Q: What surface does the binder cover? The target is a bacterial RelE/ParE family toxin from a type II toxin-antitoxin system.

Target: MQCTTHYPTREKVISRTTLRLTDAAASDLAEIWKHIAVEASEEIATRFLTCVVARFDQVLRFPMSGSPRPQLATHLRVIFHDNYAIYYLPRLNEIVIVRVLHGSRDLEAIAEEEGFAL

Starting minibinder: QEAVELEFTLKSGKTVTLRISGEDAEFYYGIARSIIDYLKSGNENALNQAIEILRRLGKKTGNEKEAEEAVKALKKDPEKFLELLEKELEKQ

A model of the two together, with the target as the first chain:
Amino acid sequence: MQCTTHYPTREKVISRTTLRLTDAAASDLAEIWKHIAVEASEEIATRFLTCVVARFDQVLRFPMSGSPRPQLATHLRVIFHDNYAIYYLPRLNEIVIVRVLHGSRDLEAIAEEEGFAL
Amino acid sequence: QEAVELEFTLKSGKTVTLRISGEDAEFYYGIARSIIDYLKSGNENALNQAIEILRRLGKKTGNEKEAEEAVKALKKDPEKFLELLEKELEKQ
Repeated sequence: MQCTTHYPTREKVISRTTLRLTDAAASDLAEIWKHIAVEASEEIATRFLTCVVARFDQVLRFPMSGSPRPQLATHLRVIFHDNYAIYYLPRLNEIVIVRVLHGSRDLEAIAEEEGFAL
Repeated sequence: QEAVELEFTLKSGKTVTLRISGEDAEFYYGIARSIIDYLKSGNENALNQAIEILRRLGKKTGNEKEAEEAVKALKKDPEKFLELLEKELEKQ
């Protein structure tokens, strides 16, 4: 499965830990899909989201590979896909995808409103 | 131990294959993945993430000077850095 047409990248999916999305993260993905679908097409939006979801395999395989963001929430880490930041919490048996946000979003306002907490 | 393969096709048409395993696999994976993300998107946050991980690896291994040399090389030519990383991983 390829998530790009310019610089194809392949990863073998190997999972020993469960993945969970918060309600906020699921809403973030839905908003991203809708935004891209309006601005480009449904096909492009779906392909993009497929690539974002494929990046969750990185955190399943290498939970500590993201950069720490303790200033936003304890144990929070981030990885990037395109101009989006994928915020997650690595736990013993679970990876929680907390938010998926465009890099232009106001992180302090978001943290105060809905937070990066579960 | 499990190994991860990352394949990435450079602008030249060359495909680099990064075989990542062993004790520091999370660092090497994070570096390689972040560089690939930067090359695909131009997102400076991805480049900065690769730099952060290089520095963490340098600190962990007692190779801070070598890590700073690697940071300079990465900033100069990220695609060439990925090729060199491929070669370095093959030595393991």

A: It covers a helix bearing the target's R55, Q58 and R61, the loop from F62 to R69, and a strand with R77 and F80 leading to D82. The surface mixes arginines with exposed hydrophobic side chains. All structures and effects here come from computer prediction, and none from measurement.

Q: What does E79R do, in the binder's fourth helix?

A: The candidate is expected to be a much weaker binder. E79 has no consistent contact with the target, yet with arginine the complex cannot be placed reliably. Added positive charge may suit this surface badly, but the contacts don't explain it.

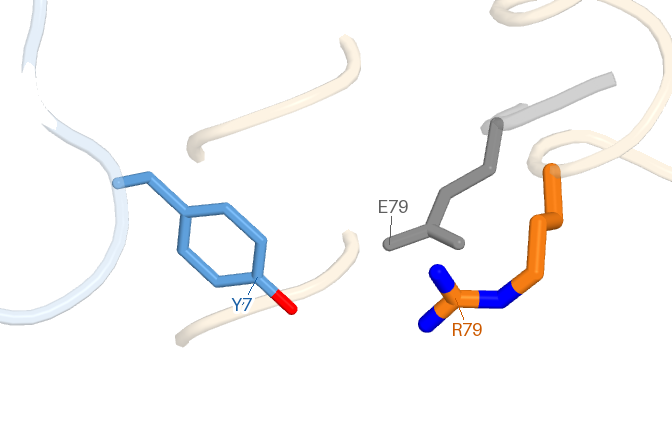
E79R overlaid on the earlier pose near target Y7, with the old side chain gray, the new one orange and target residues blue. Here and below, any dashes link polar atoms that lie close in one sampled model; the discussion ignores those that don't recur across predictions.

Q: And Q49E, in the second helix?

A: It ranks far worse. The binder's Q49 hydrogen-bonds to the target's S67 and V78 backbone and rests against F80. Glutamate leaves the binding geometry uncertain, perhaps because it cannot donate hydrogen bonds and brings charge into an enclosed spot.

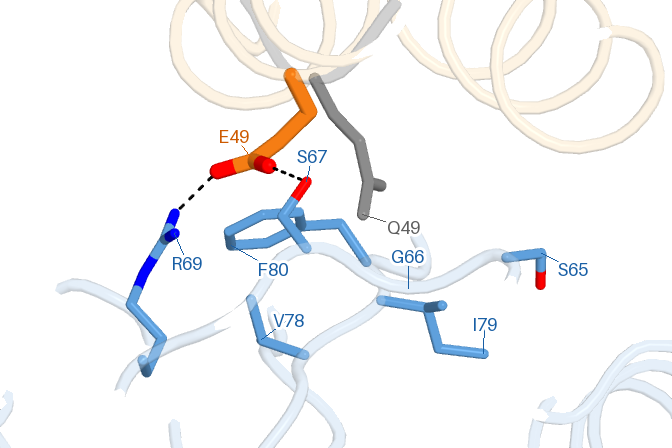
Q49E with target S67, V78 and F80.

Q: What about E26Q, in the first helix?

A: This swap is computed to be strongly unfavorable. E26 lies against the target's F62 and M64 and hydrogen-bonds to the M64 backbone. Glutamine yields no dependable pose, suggesting that the negative charge matters.

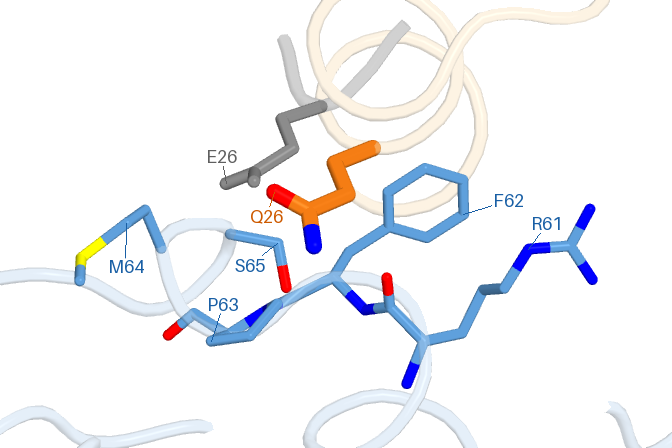
E26Q overlaid on the earlier pose beside target F62 and M64.

Q: How does Q49S fare?

A: It gives a better predicted binder and becomes the working design. Serine gives up the bond to the target's V78 but keeps the S67 hydrogen bond and F80 contact. A small, neutral hydrogen-bonding group seems to fit more easily.

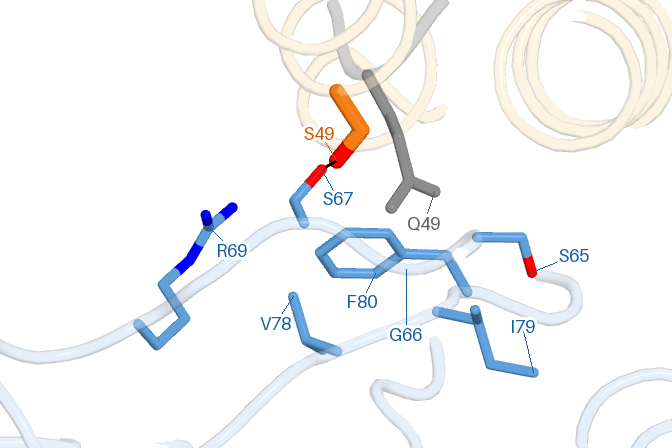
Q49S with target S67, V78 and F80.

Q: What if E26Y, D37M and N43Y come together?

A: The candidate ranks far worse, with no trustworthy pose. These swaps replace the binder side chains that bond to the target's M64 backbone, form a salt bridge with R55, and bond to the D82 backbone, respectively. No one swap can be singled out.

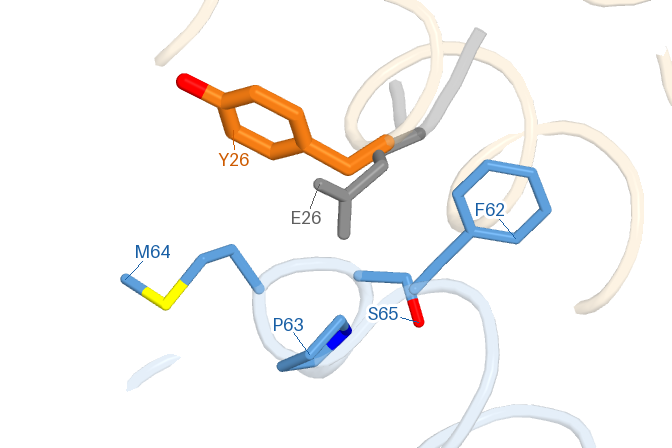
E26Y beside target F62 and M64.

Q: And N45V, in the second helix?

A: A much weaker binder is expected. N45 sits against the target's F80, and with valine the docking becomes uncertain. A flat amide may suit that ring better than a branched side chain, and valine also tends to destabilize helices.

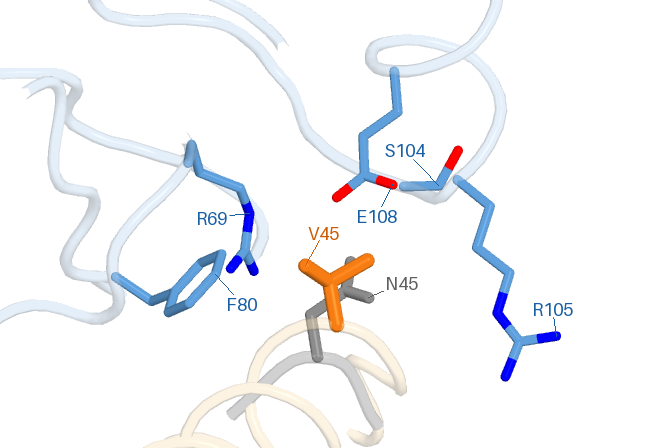
N45V near target R69 and F80.

Q: What happens with Y29V, in the first helix?

A: It is a far poorer predicted binder. Y29 lies against the target's Q58 and F62 and hydrogen-bonds to Q58. Valine, which gives no reliable pose, is probably too short to cover both.

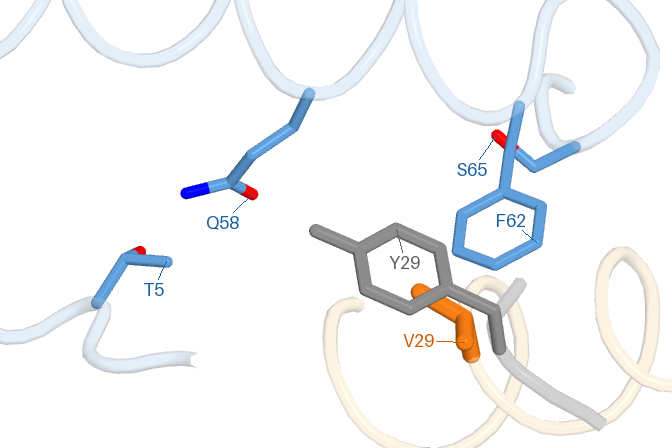
Y29V overlaid on the earlier pose near target Q58 and F62.

Q: And the larger Y29I?

A: This too ranks far worse, with the placement again unresolved. Extra hydrophobic bulk doesn't replace tyrosine against the target's Q58 and F62, so the flat ring or its polar group may be what counts.

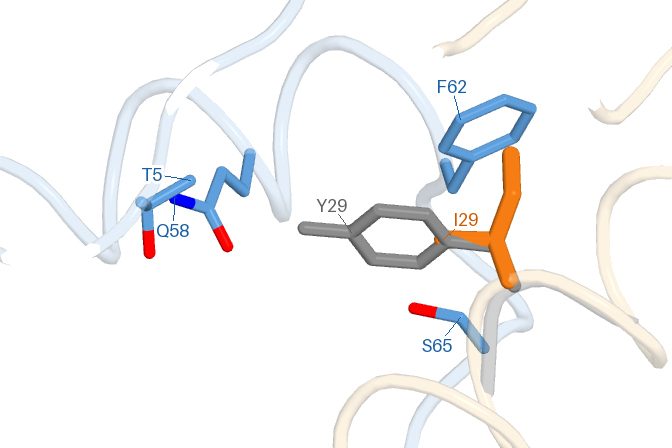
Y29I overlaid on the earlier pose near target Q58 and F62.

Q: What does R33Q do, one turn along?

A: It is computed to be favorable and is carried forward. The binder's R33 hydrogen-bonds to the target's T5 but sits close to the positive R55. Glutamine loses that bond and still touches R55, so relief of charge repulsion is the likely benefit.

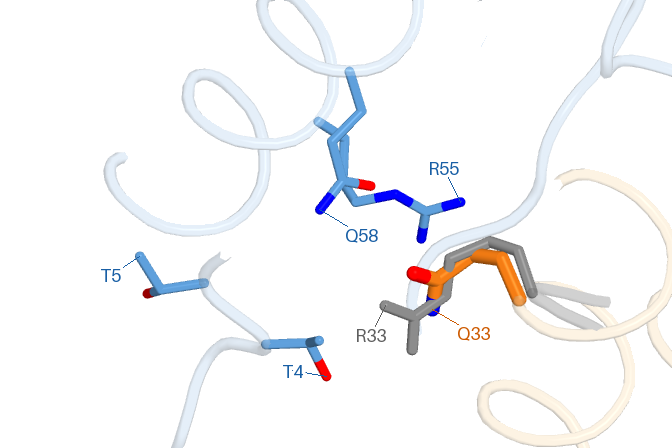
R33Q with target T5 and R55.

Q: How about E26D?

A: The candidate is expected to be a stronger binder and becomes the working design. Aspartate keeps the contacts with the target's F62 and M64, backbone hydrogen bond included, though the binder's S49 slips off F80. The contacts don't explain the gain, but a shorter acid may hold the same bond with less flexibility.

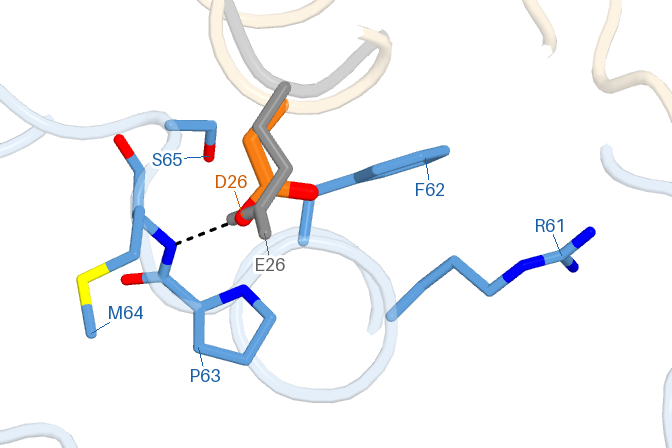
E26D beside target F62 and M64.

Q: And N43S, in the loop between the first two helices?

A: That swap is computed to be strongly unfavorable. N43 hydrogen-bonds to the target's D82 backbone, whereas serine only grazes D82, probably for lack of reach. A bond gained between the binder's E52 and the target's S67 doesn't compensate.

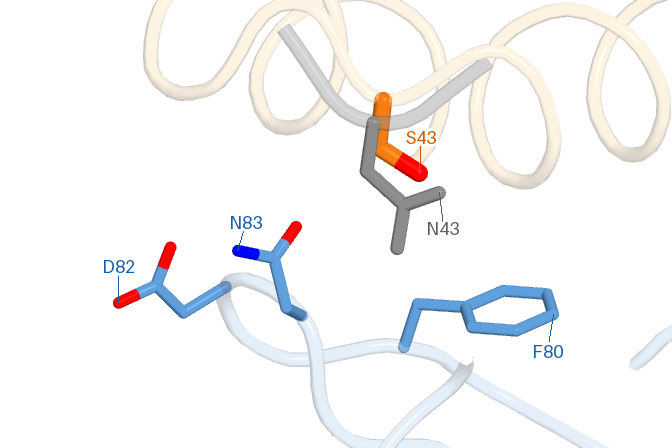
N43S with target F80, D82 and N83.

Q: What about E2S, near the binder's N-terminus?

A: It ranks about the same and isn't kept. In the working design, E2 only brushes the target's R61, and serine is just as loosely placed near K12 and R61.

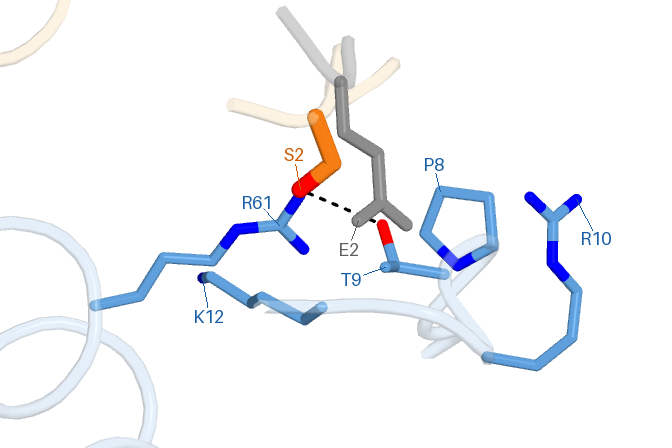
E2S near target K12 and R61.

Q: And Q1N, next door?

A: Predicted binding is essentially unchanged, so Q1 stays. It has no lasting contact with the target, and asparagine adds only a glancing one with R61.

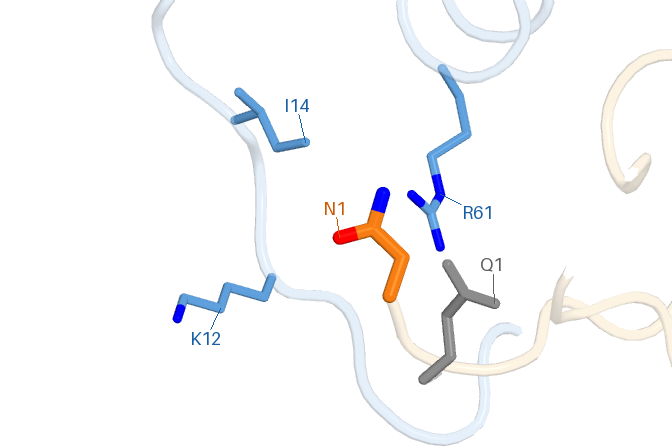
Q1N near target K12 and R61.

Q: What comes of combining E2P, V4A and R56E?

A: Together they make a better predicted binder, and all are carried forward. The backbone of P2 hydrogen-bonds to the target's T9. In the binder's first strand, A4 keeps valine's contact with F62 but loses Y7 and P8. In the second helix, E56 trades arginine's contact with the target's P68 for a salt bridge with R77. The binder's S49 also regains F80, and E52 bonds to S67. The charge reversal is a plausible contributor, but its share isn't isolated.

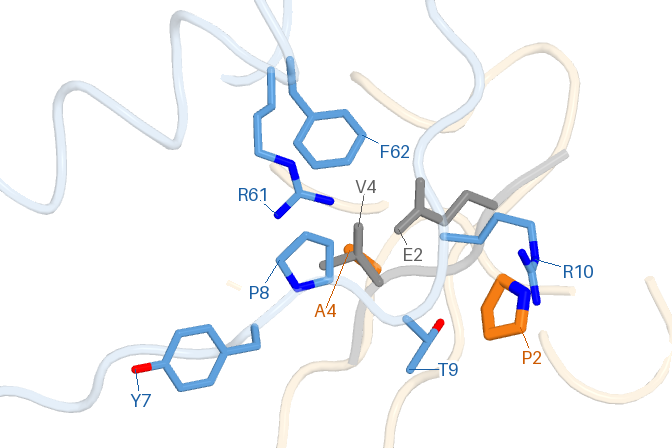
V4A and E2P near target Y7, P8, T9 and F62.

Q: What does Y29H do?

A: It is computed to be about neutral, so tyrosine stays. Histidine still lies against the target's Q58 and F62 and adds a hydrogen bond to Y7, which the binder's A4 now also touches. Set beside valine and isoleucine, this suggests the position needs a flat, polar ring.

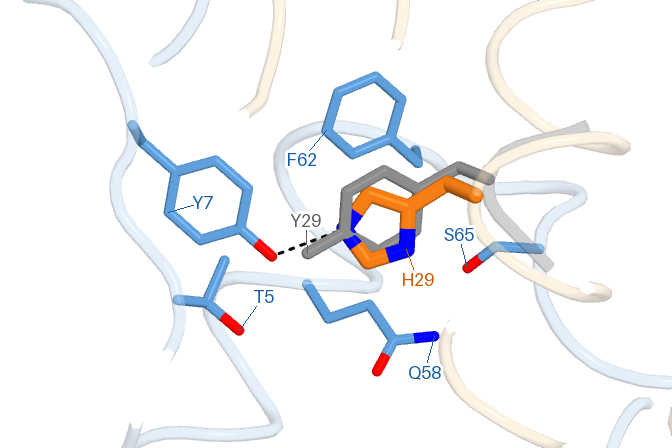
Y29H with target Y7, Q58 and F62.

Q: And K40S, in the first helix?

A: The ranking hardly moves, and lysine stays. K40 only skims the target's T4, and serine makes no regular contact, so little seems to be at stake.

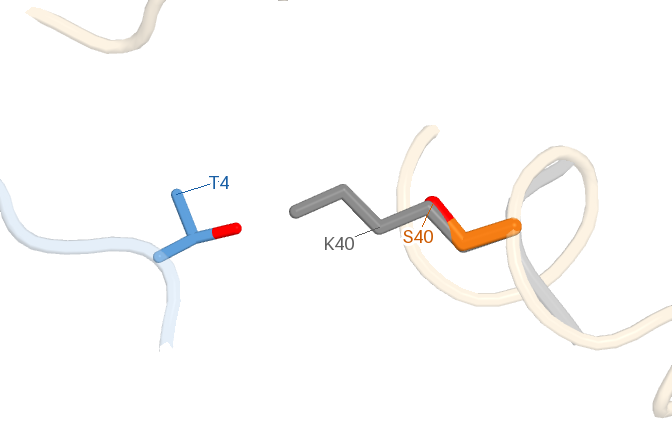
K40S near target T4.

Q: Which design is best overall?

A: The one carrying E2P, V4A, E26D, R33Q, Q49S and R56E. It is expected to be a much stronger binder than the start, and its interface is confidently predicted.

Final design: QPAAELEFTLKSGKTVTLRISGEDADFYYGIAQSIIDYLKSGNENALNSAIEILRELGKKTGNEKEAEEAVKALKKDPEKFLELLEKELEKQ

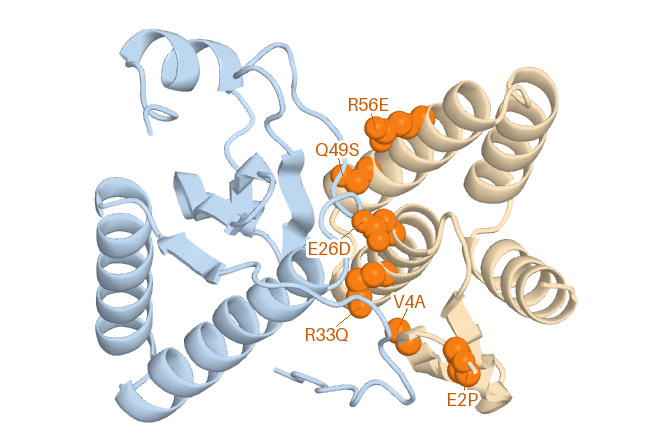
The whole final complex, with the target pale blue, the binder pale orange and side chains that differ from the start as orange spheres.

Q: So what does this target want from a binder?

A: The predictions favor an acid at binder position 26, preferably aspartate, for the target's M64 backbone, and tyrosine or histidine at 29 against Q58 and F62. They favor asparagine at 43 for the D82 backbone, asparagine at 45 against F80, and serine at 49 for S67. The target's arginines are best met by neutral or acidic partners: Q33 and D37 at R55, E52 at R69 and E56 at R77, though those acids aren't tested singly. Binder positions 1, 2 and 40 appear tolerant.

The predictions argue against arginine at binder positions 33 and 79, branched aliphatic side chains at 29 and 45, shortening 43, and neutralizing 26. Negative charge needs careful placement even on this arginine-rich surface, since glutamate at 49 is computed to be strongly unfavorable.